Researcher: The target is a MafI family immunity protein: MSVESMRIIMNGLVDRLHPGLPGSALGDVLDQLIYLTDDNGSDLLQVCREWIRGSDLRRADAALSLSEVFLFNTREDLEAELGAAADRWPELAPRVAKILNDWDRIQPD

The starting nanobody, numbered sequentially along its chain, is: QVQLVESGGGLVQAGGSLRLSCAASGFDASDYIMAWFRRAPGKEREFVAAISKSGRYTFYTDSVKGRFTISRDHAKNTVSLQMNSLRPEDTAVYYCAALGRRPFSRDPEEYDYWGQGTRVTVSA

Predicted structure:
């Protein structure tokens, strides 16, 4: 499966989301897809990275609702990319702070 | 202090069963993918089974699928491996491991914390 295929699927999910619900309502669905797909969520994560860099709050909100994985592989990238999203949409700042705190809490002894 | 402590290993005849347990302390195991690896005499560590952070998804190496069941108890901060229909080739030291920052992996080099292991010997 290609990232283009996953992008179409994920955009379809957001487009069909009940208009009264925020993007974060998709969090559990996205978490499950990480484990159900044959690439361990690699393409899904790439689409989520595109969403947090984009201009759509609902998509950024959905991407930041992932709890089974981190969107980026380094603390520096995670802080920079999620920080930019929080600057763009201040209502996401508490969730970004939580994600960074989770990263710092989960480290080797 | 982070610790993973395995228990439940022992000697069992082929066709028998054992239940391994892994107690986590010093961290919340629900933040981690939990896995079992094993090392047979003269071999490298190999992936056996893993369970997602939520506990909803499980993964198994082909040789144990249908015989082994991984489970977790969030309230007790433990992970278990029920091993049925044991074979002599299952003889190994079994290790509990935790992975927190990355998606599921079968590569032992990716795991953050390790237990000391519990020995399982399956006699013919």
């Amino acid at each position: 499966m290609s990232v283009e295929s996953m992008r179409i699927i994920m955009n379809g999910l957001v487009d069909r989301l009940h208009p009264g619900l925020p993007g974060s309502a998709l969090g559990d669905v996205l978490d499950q897809l990480i484990y159900l797909t044959d690439d361990n969520g690699s393409d899904l994560l790439q689409v989520c990275r595109e969403w947090i860099r984009g201009s759509d709050l609902r998509r950024a909100d959905a991407a930041l609702s992932l709890s089974e994985v981190f969107l980026f592989n380094t603390r520096e990238d995670l802080e920079a990319e999620l920080g930019a999203a929080a600057d763009r949409w201040p209502e996401l700042a508490p969730r970004v702070a939580k994600i960074l705190n989770d990263w710092d809490r989960i480290q080797p002894d | 202090q982070v610790q993973l402590v395995e228990s439940g290993g022992g000697l069992v005849q082929a066709g028998g069963s054992l239940r391994l347990s892994c107690a986590a302390s010093g961290f919340d195991a629900s933040d981690y993918i939990m896995a079992w690896f094993r090392r047979a005499p003269g071999k490298e560590r190999e992936f056996v089974a893993a369970i997602s952070k939520s506990g909803r998804y499980t993964f198994y190496t082909d040789s144990v699928k249908g015989r082994f069941t991984i489970s977790r108890d969030h309230a007790k901060n433990t992970v278990s491996l029920q091993m049925n229909s044991l074979r002599p080739e299952d003889t190994a030291v079994y290790y509990c491991a935790a992975l927190g920052r990355r998606p599921f992996s079968r590569d032992p080099e990716e795991y953050d914390y390790w237990g000391q292991g519990t020995r399982v010997t399956v006699s013919a």

Modeller: All structures and binding effects discussed here are computed predictions, not measurements.

Researcher: Is the design with Tyr32→Phe in CDR1 a stronger or weaker binder than the starting nanobody?

Modeller: Neither; it is predicted to bind about equally well. Both rings rest against target Ile106, suggesting that the hydroxyl adds little here. Binder Asp112 also picks up a contact with target Pro108. The starting sequence remains our baseline.

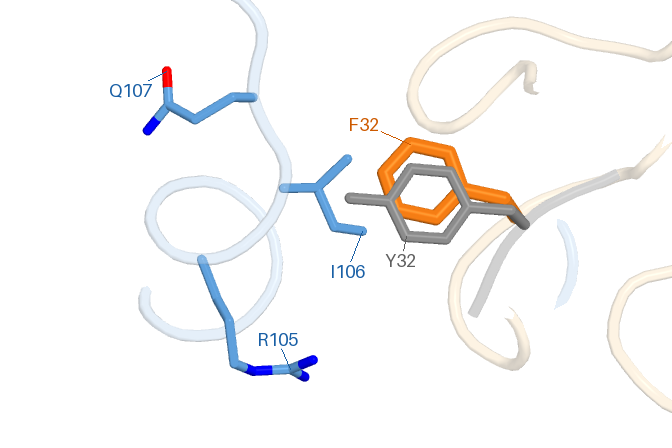
Tyr32→Phe, with the old side chain gray, the new one orange, and target Arg105, Ile106 and Gln107 blue. Dashes in these pictures mark polar contacts in a single prediction; a bond that most other predictions lack is treated as absent in the text.

Researcher: Would you label Ala29→Ser/Phe104→His beneficial, detrimental or neutral?

Modeller: Neutral, as modelled, so neither change is kept. Position 29 in CDR1 has no lasting contact with the target before or after. In CDR3, histidine lies against target Tyr35 as phenylalanine does, so one flat ring appears able to replace the other.

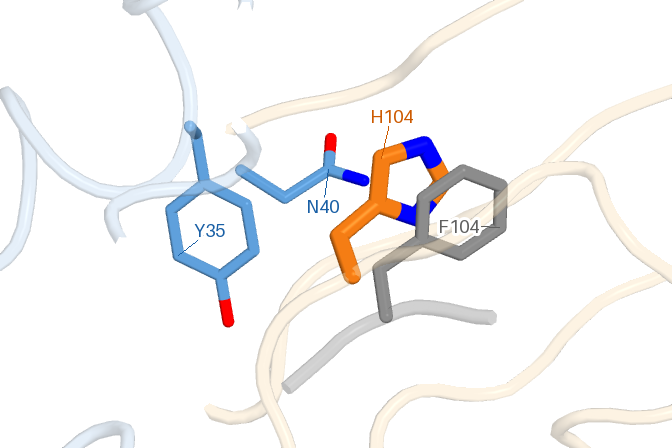
Phe104→His beside target Tyr35 and Asn40.

Researcher: What is your verdict on Ile33→Gln in CDR1?

Modeller: Predicted binding is flat, and the baseline stands. Isoleucine's nonpolar contact with target Tyr35 becomes a hydrogen bond. Binder Tyr32 and Tyr113 gain hydrogen bonds to the target backbone, while binder Ser54 loses its bond to target Glu68. These exchanges may roughly cancel.

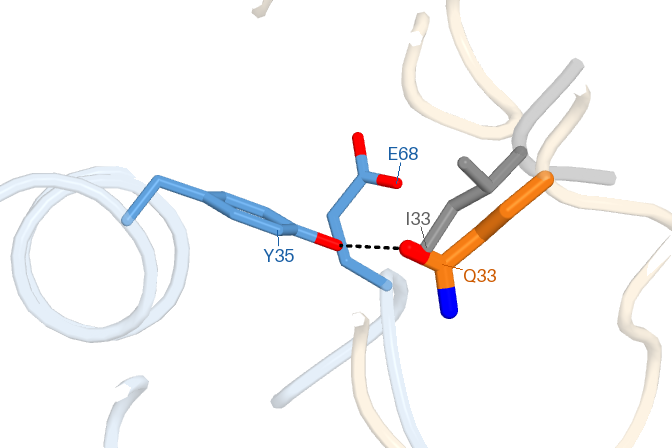
Ile33→Gln with target Tyr35 and Glu68.

Researcher: Does Pro103→Trp/Tyr113→Leu, both in CDR3, gain affinity?

Modeller: No, computed affinity is essentially unchanged, and the pair is set aside. Proline touches only target Val69, whereas tryptophan also reaches Asn40, Leu45 and Asn73. Leucine at 113, however, gives up tyrosine's hydrogen bond to the target Gln107 backbone and its contacts with Pro108 and Asp109. A gain at one site could be masking a loss at the other.

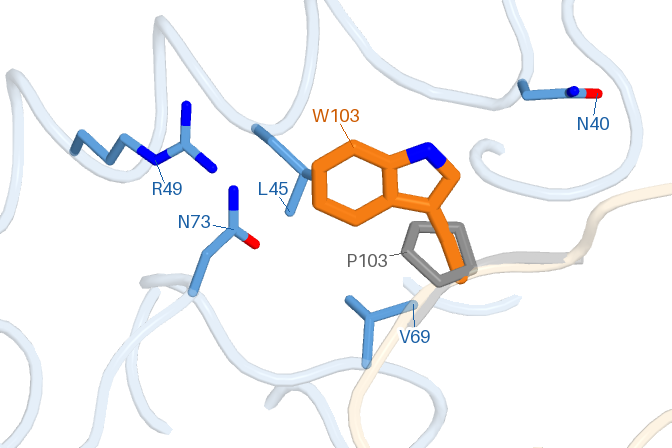
Pro103→Trp among target Asn40, Leu45, Arg49, Val69 and Asn73.

Researcher: Does Pro103→Leu alone make a stronger or weaker binder than the baseline?

Modeller: A stronger one, by prediction. Leucine keeps the contact with target Val69 and extends to Gly41, Ser42 and Leu45. Covering more of this partly hydrophobic patch seems to outweigh the loss of two hydrogen bonds from the backbone of binder Lys53 and Ser54 to target Glu68. This design becomes the baseline.

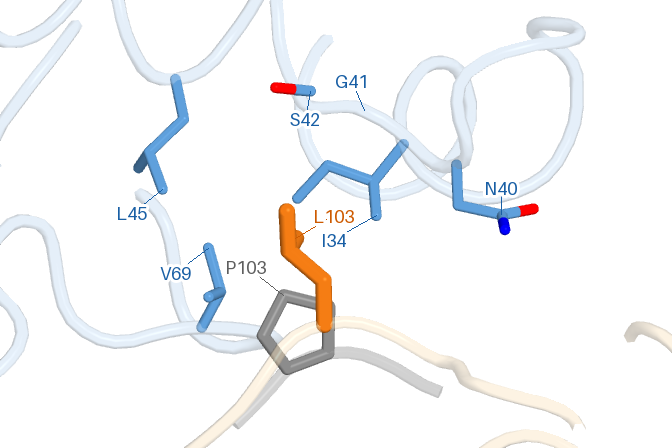
Pro103→Leu with target Ile34, Gly41, Ser42, Leu45 and Val69.

Researcher: Is Ser54→Asn in CDR2 beneficial, detrimental or neutral?

Modeller: Beneficial in the predictions, so Asn54 joins Leu103 in the baseline. Serine and asparagine both merely graze target Glu68, and the contacts do not explain the improvement.

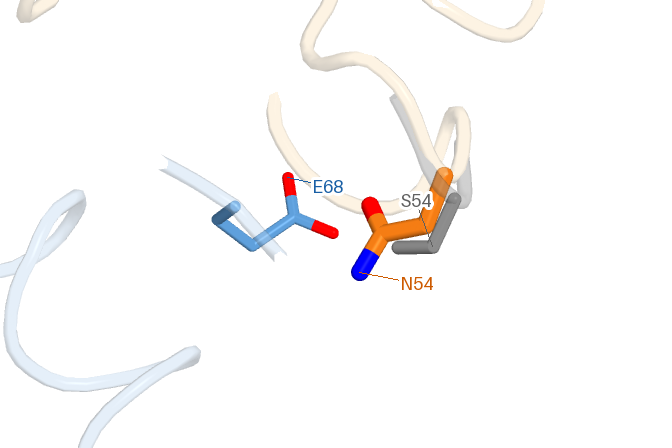
Ser54→Asn near target Glu68.

Researcher: How would you judge Tyr32→Glu?

Modeller: Strongly unfavourable; predicted binding falls sharply, and tyrosine stays. Tyrosine sits against target Ile106, but the glutamate design cannot be placed reliably on the target, so its contacts are unknown. Plausibly, a charged carboxylate is a poor substitute for a ring beside that hydrophobic side chain.

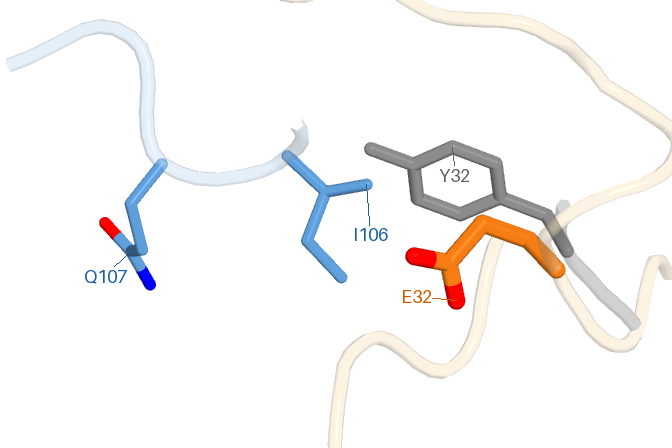
Tyr32→Glu with target Ile106 and Gln107.

Researcher: Does affinity rise with Lys53→Arg/Leu103→Pro?

Modeller: Yes, modelled affinity improves, and both changes enter the baseline. In CDR2, lysine's hydrogen bond to the target Glu68 backbone gives way to a salt bridge between arginine and that residue's carboxylate. Proline retains target Leu45 and Val69 but releases Ile34, Gly41 and Ser42. Binder Arg101 also leaves target Trp103 for Ser67, Glu68 and Val69. The salt bridge is a plausible source of the gain, though this comparison cannot separate the two changes.

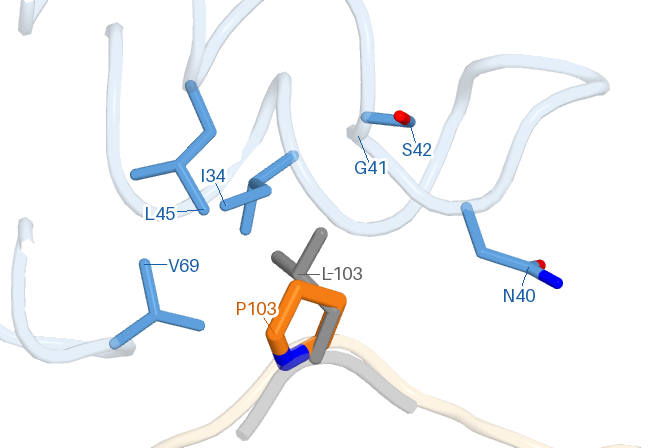
Leu103→Pro beside target Ile34, Gly41, Ser42, Leu45 and Val69.

Researcher: Which describes the Tyr32→Arg design, stronger than the baseline or weaker?

Modeller: Much weaker, as computed, so it is dropped. Arginine still touches target Ile106, but its hydrogen bond goes to the backbone of Gln107 instead of Ile106, and the nanobody shifts. Despite new hydrogen bonds from CDR2 to target Glu68, binder Arg53 loses its salt bridge and binder Tyr57 loses target Leu36. With either charge faring badly and phenylalanine tolerated, position 32 appears to need an uncharged ring.

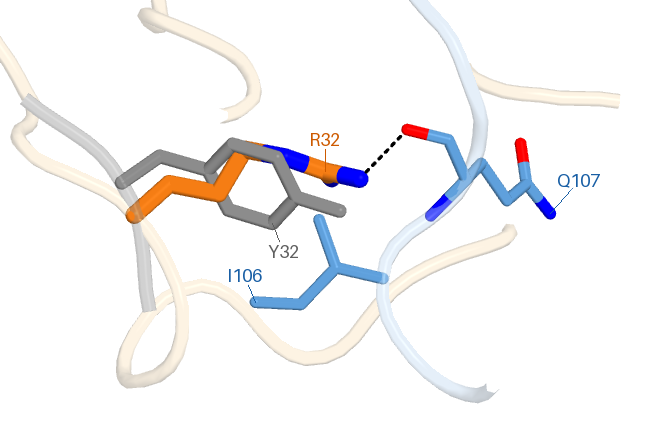
Tyr32→Arg next to target Ile106 and Gln107.

Researcher: Which label fits Asp112→Pro in CDR3: beneficial, detrimental or neutral?

Modeller: Neutral is the prediction, and aspartate stays. Either residue leans on target Pro108, so the charge seems dispensable. Binder Tyr113 gains a hydrogen bond to the target Ile106 backbone, while binder Arg101 loses those to target Ser67 and Gln107.

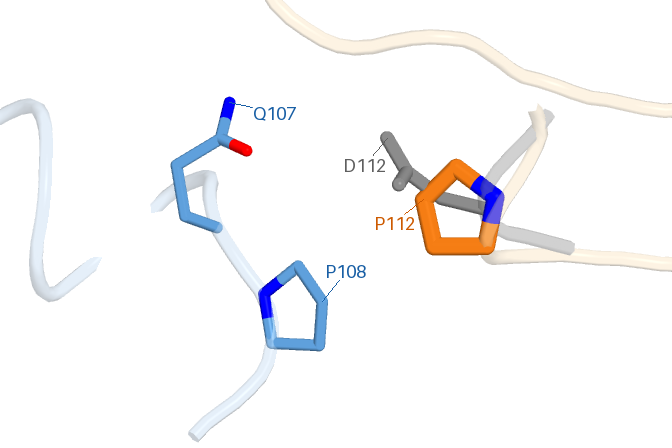
Asp112→Pro alongside target Gln107 and Pro108.

Researcher: What verdict does Tyr57→Met in CDR2 receive?

Modeller: Very unfavourable; expected binding drops far below the baseline. Tyrosine hydrogen-bonds to target Gln32 and lies across Gln32, Tyr35 and Leu36 on a helix. Methionine loses both the bond and Leu36, and binder Pro103 parts from target Val69. A flexible chain apparently cannot replace a broad ring with a polar tip.

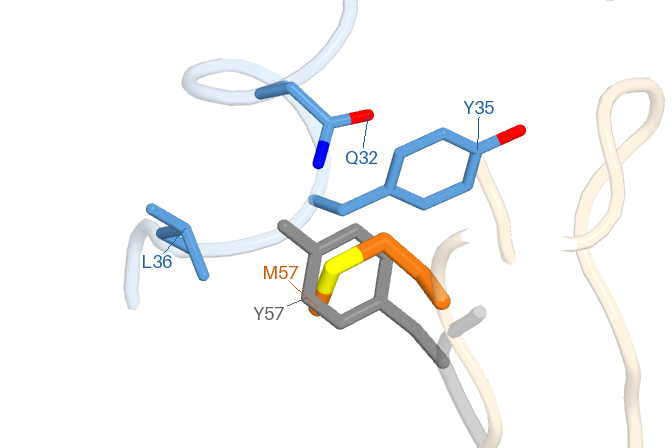
Tyr57→Met against target Gln32, Tyr35 and Leu36.

Researcher: Is Tyr57→Leu a gain in affinity?

Modeller: No, it greatly reduces predicted affinity. Leucine touches the same three target residues as tyrosine but cannot hydrogen-bond to Gln32 through its side chain. Binder Arg101 also loses its bond to target Ser67, and binder Pro103 its contact with target Val69. Hydrophobic contact alone seems insufficient, and Tyr57 stays.

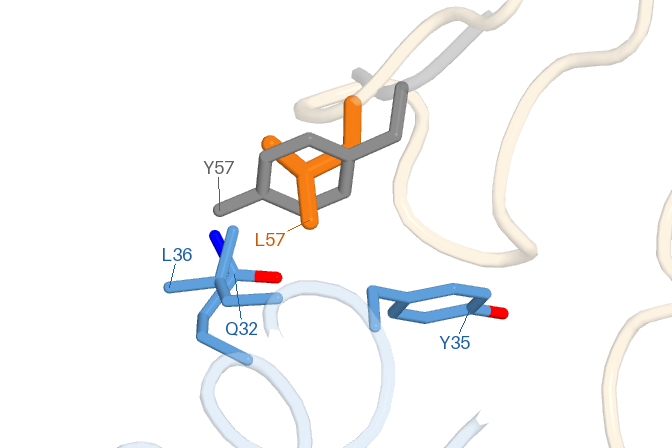
Tyr57→Leu with target Gln32, Tyr35 and Leu36.

Researcher: Is Tyr57→Thr/Phe104→Thr a stronger or weaker binder than the baseline?

Modeller: Far weaker in the modelling, so neither change survives. Binder Thr57 keeps a hydrogen bond to target Gln32 but packs only against Tyr35. Binder Thr104 touches target Tyr35 and hydrogen-bonds to Asn40, which phenylalanine only brushes. Either change could contribute, but the result fits the idea that position 57 needs tyrosine's ring as well as its hydroxyl.

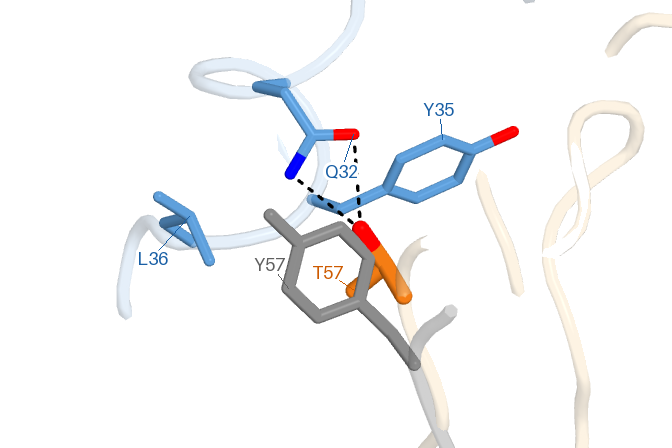
Tyr57→Thr facing target Gln32, Tyr35 and Leu36.

Researcher: Would you call Arg101→Val in CDR3 beneficial, detrimental or neutral?

Modeller: Detrimental to predicted binding, so arginine remains. Valine preserves contacts with target Val69, Phe70 and Ile106, including the hydrogen bond between its backbone and that of Phe70. It loses target Glu68 and the hydrogen bonds to Ser67 and Gln107. Arginine's reach and polar bonding seem worth having, even with the like charge of target Arg105 nearby.

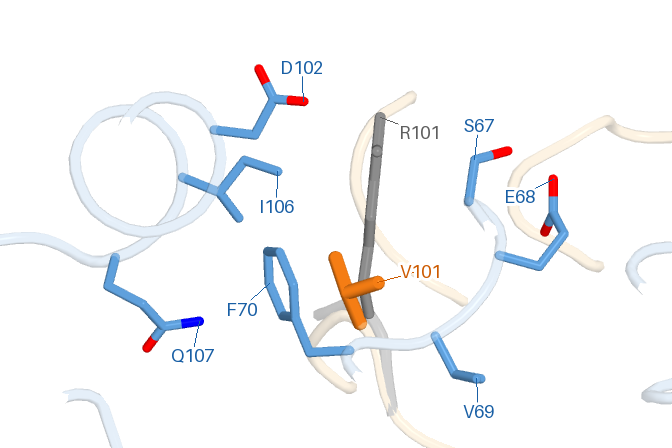
Arg101→Val amid target Ser67, Glu68, Val69, Phe70, Ile106 and Gln107.

Researcher: How do you rate Phe104→Ser for binding?

Modeller: Unfavourable; computed binding goes down, and phenylalanine is retained. Serine makes fuller contact with target Asn40 than the ring does, and the backbone of binder Arg53 gains a hydrogen bond to target Tyr35, so the contacts do not account for the loss. A ring here may help shape CDR3, which would fit the earlier tolerance of histidine.

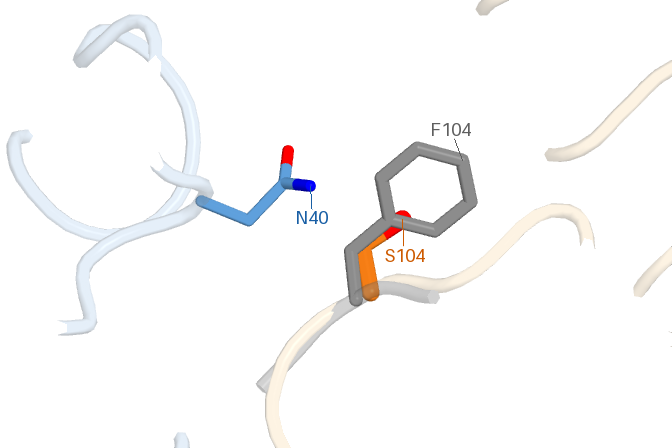
Phe104→Ser beside target Asn40.

Researcher: Does Arg56→Glu in CDR2 increase affinity?

Modeller: No, predicted affinity stays about level, and the baseline keeps arginine. Arginine rests against target Gln32, whereas glutamate hydrogen-bonds to it, and the backbone of binder Phe104 gains a bond to target Asn40. Glutamine's neutral amide can both donate and accept hydrogen bonds, which may be why either charge is tolerated beside it.

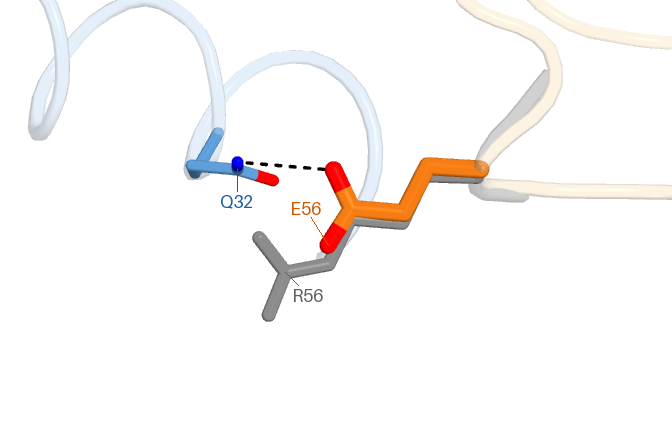
Arg56→Glu near target Gln32.

Researcher: With Arg53 and Asn54 in the binder, does Pro103→Leu make it stronger or weaker?

Modeller: Stronger, according to the predictions, and this becomes the baseline. Proline touches target Leu45 and Val69, while leucine covers Ile34, Gly41, Ser42 and Leu45. Leucine thus wins in two backgrounds, probably by burying more surface. This also suggests that Arg53 drove the earlier paired gain despite the return to proline.

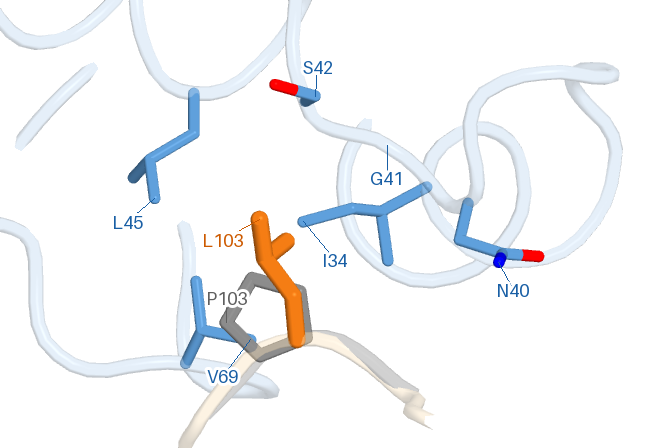
Pro103→Leu among target Ile34, Gly41, Ser42, Leu45 and Val69.

Researcher: Is Arg53→Leu/Phe104→Thr beneficial, detrimental or neutral?

Modeller: Detrimental, as predicted by the models, so the pair is discarded. Leucine still touches target Glu68 but forfeits the salt bridge and a hydrogen bond to the target Ser67 backbone. Threonine adds hydrogen bonds to target Asn40 and contact with Tyr35. Losing the charge pair may hurt, but so may losing the ring at 104, as the serine design suggests.

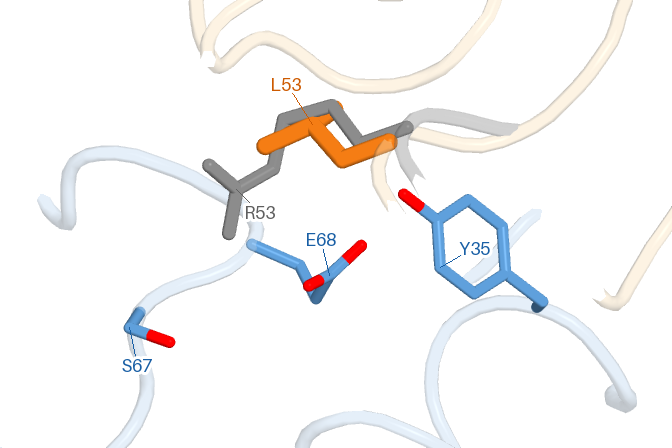
Arg53→Leu with target Tyr35, Ser67 and Glu68.

Researcher: Which design comes out best overall?

Modeller: The one carrying Lys53→Arg/Ser54→Asn/Pro103→Leu. It is predicted to bind far better than the starting nanobody, and its interface is modelled with confidence. Its sequence is: QVQLVESGGGLVQAGGSLRLSCAASGFDASDYIMAWFRRAPGKEREFVAAISRNGRYTFYTDSVKGRFTISRDHAKNTVSLQMNSLRPEDTAVYYCAALGRRLFSRDPEEYDYWGQGTRVTVSA

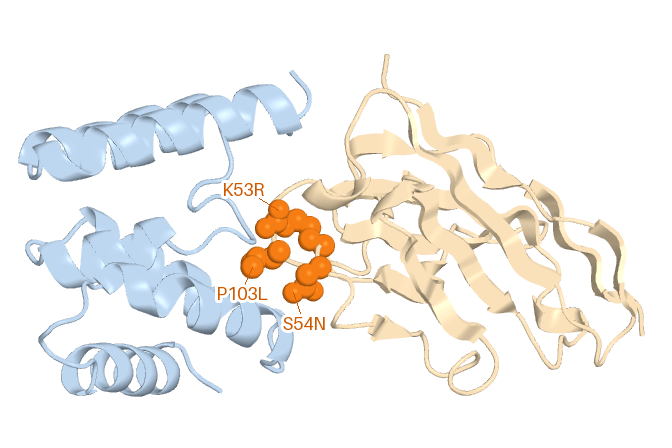
The final complex, with the target pale blue, the binder pale orange and the side chains that differ from the start as orange spheres.

Researcher: What does this target want from a binder?

Modeller: The predictions favour two aromatic anchors on the binder. Position 57 wants tyrosine, which spans target Gln32, Tyr35 and Leu36 while hydrogen-bonding to Gln32. Position 32 wants an uncharged ring, tyrosine or phenylalanine, against target Ile106.

They also favour two binder arginines along the target loop from Ser67 to Phe70: Arg53 to pair with target Glu68, and Arg101 to reach from that loop to target Asp102, Ile106 and Gln107. Leucine at binder position 103 covers the patch around target Ile34 and Leu45. Asparagine at binder position 54 and a ring at 104 are preferred too, for reasons the contacts leave unclear, while positions 33, 56 and 112 each tolerate the one alternative tried.

The changes to avoid most are a charge at 32 and a nonaromatic replacement at 57, followed by shrinking 101 or 104. Extra hydrogen bonds alone are a poor guide, since several designs gain them without any rise in predicted affinity.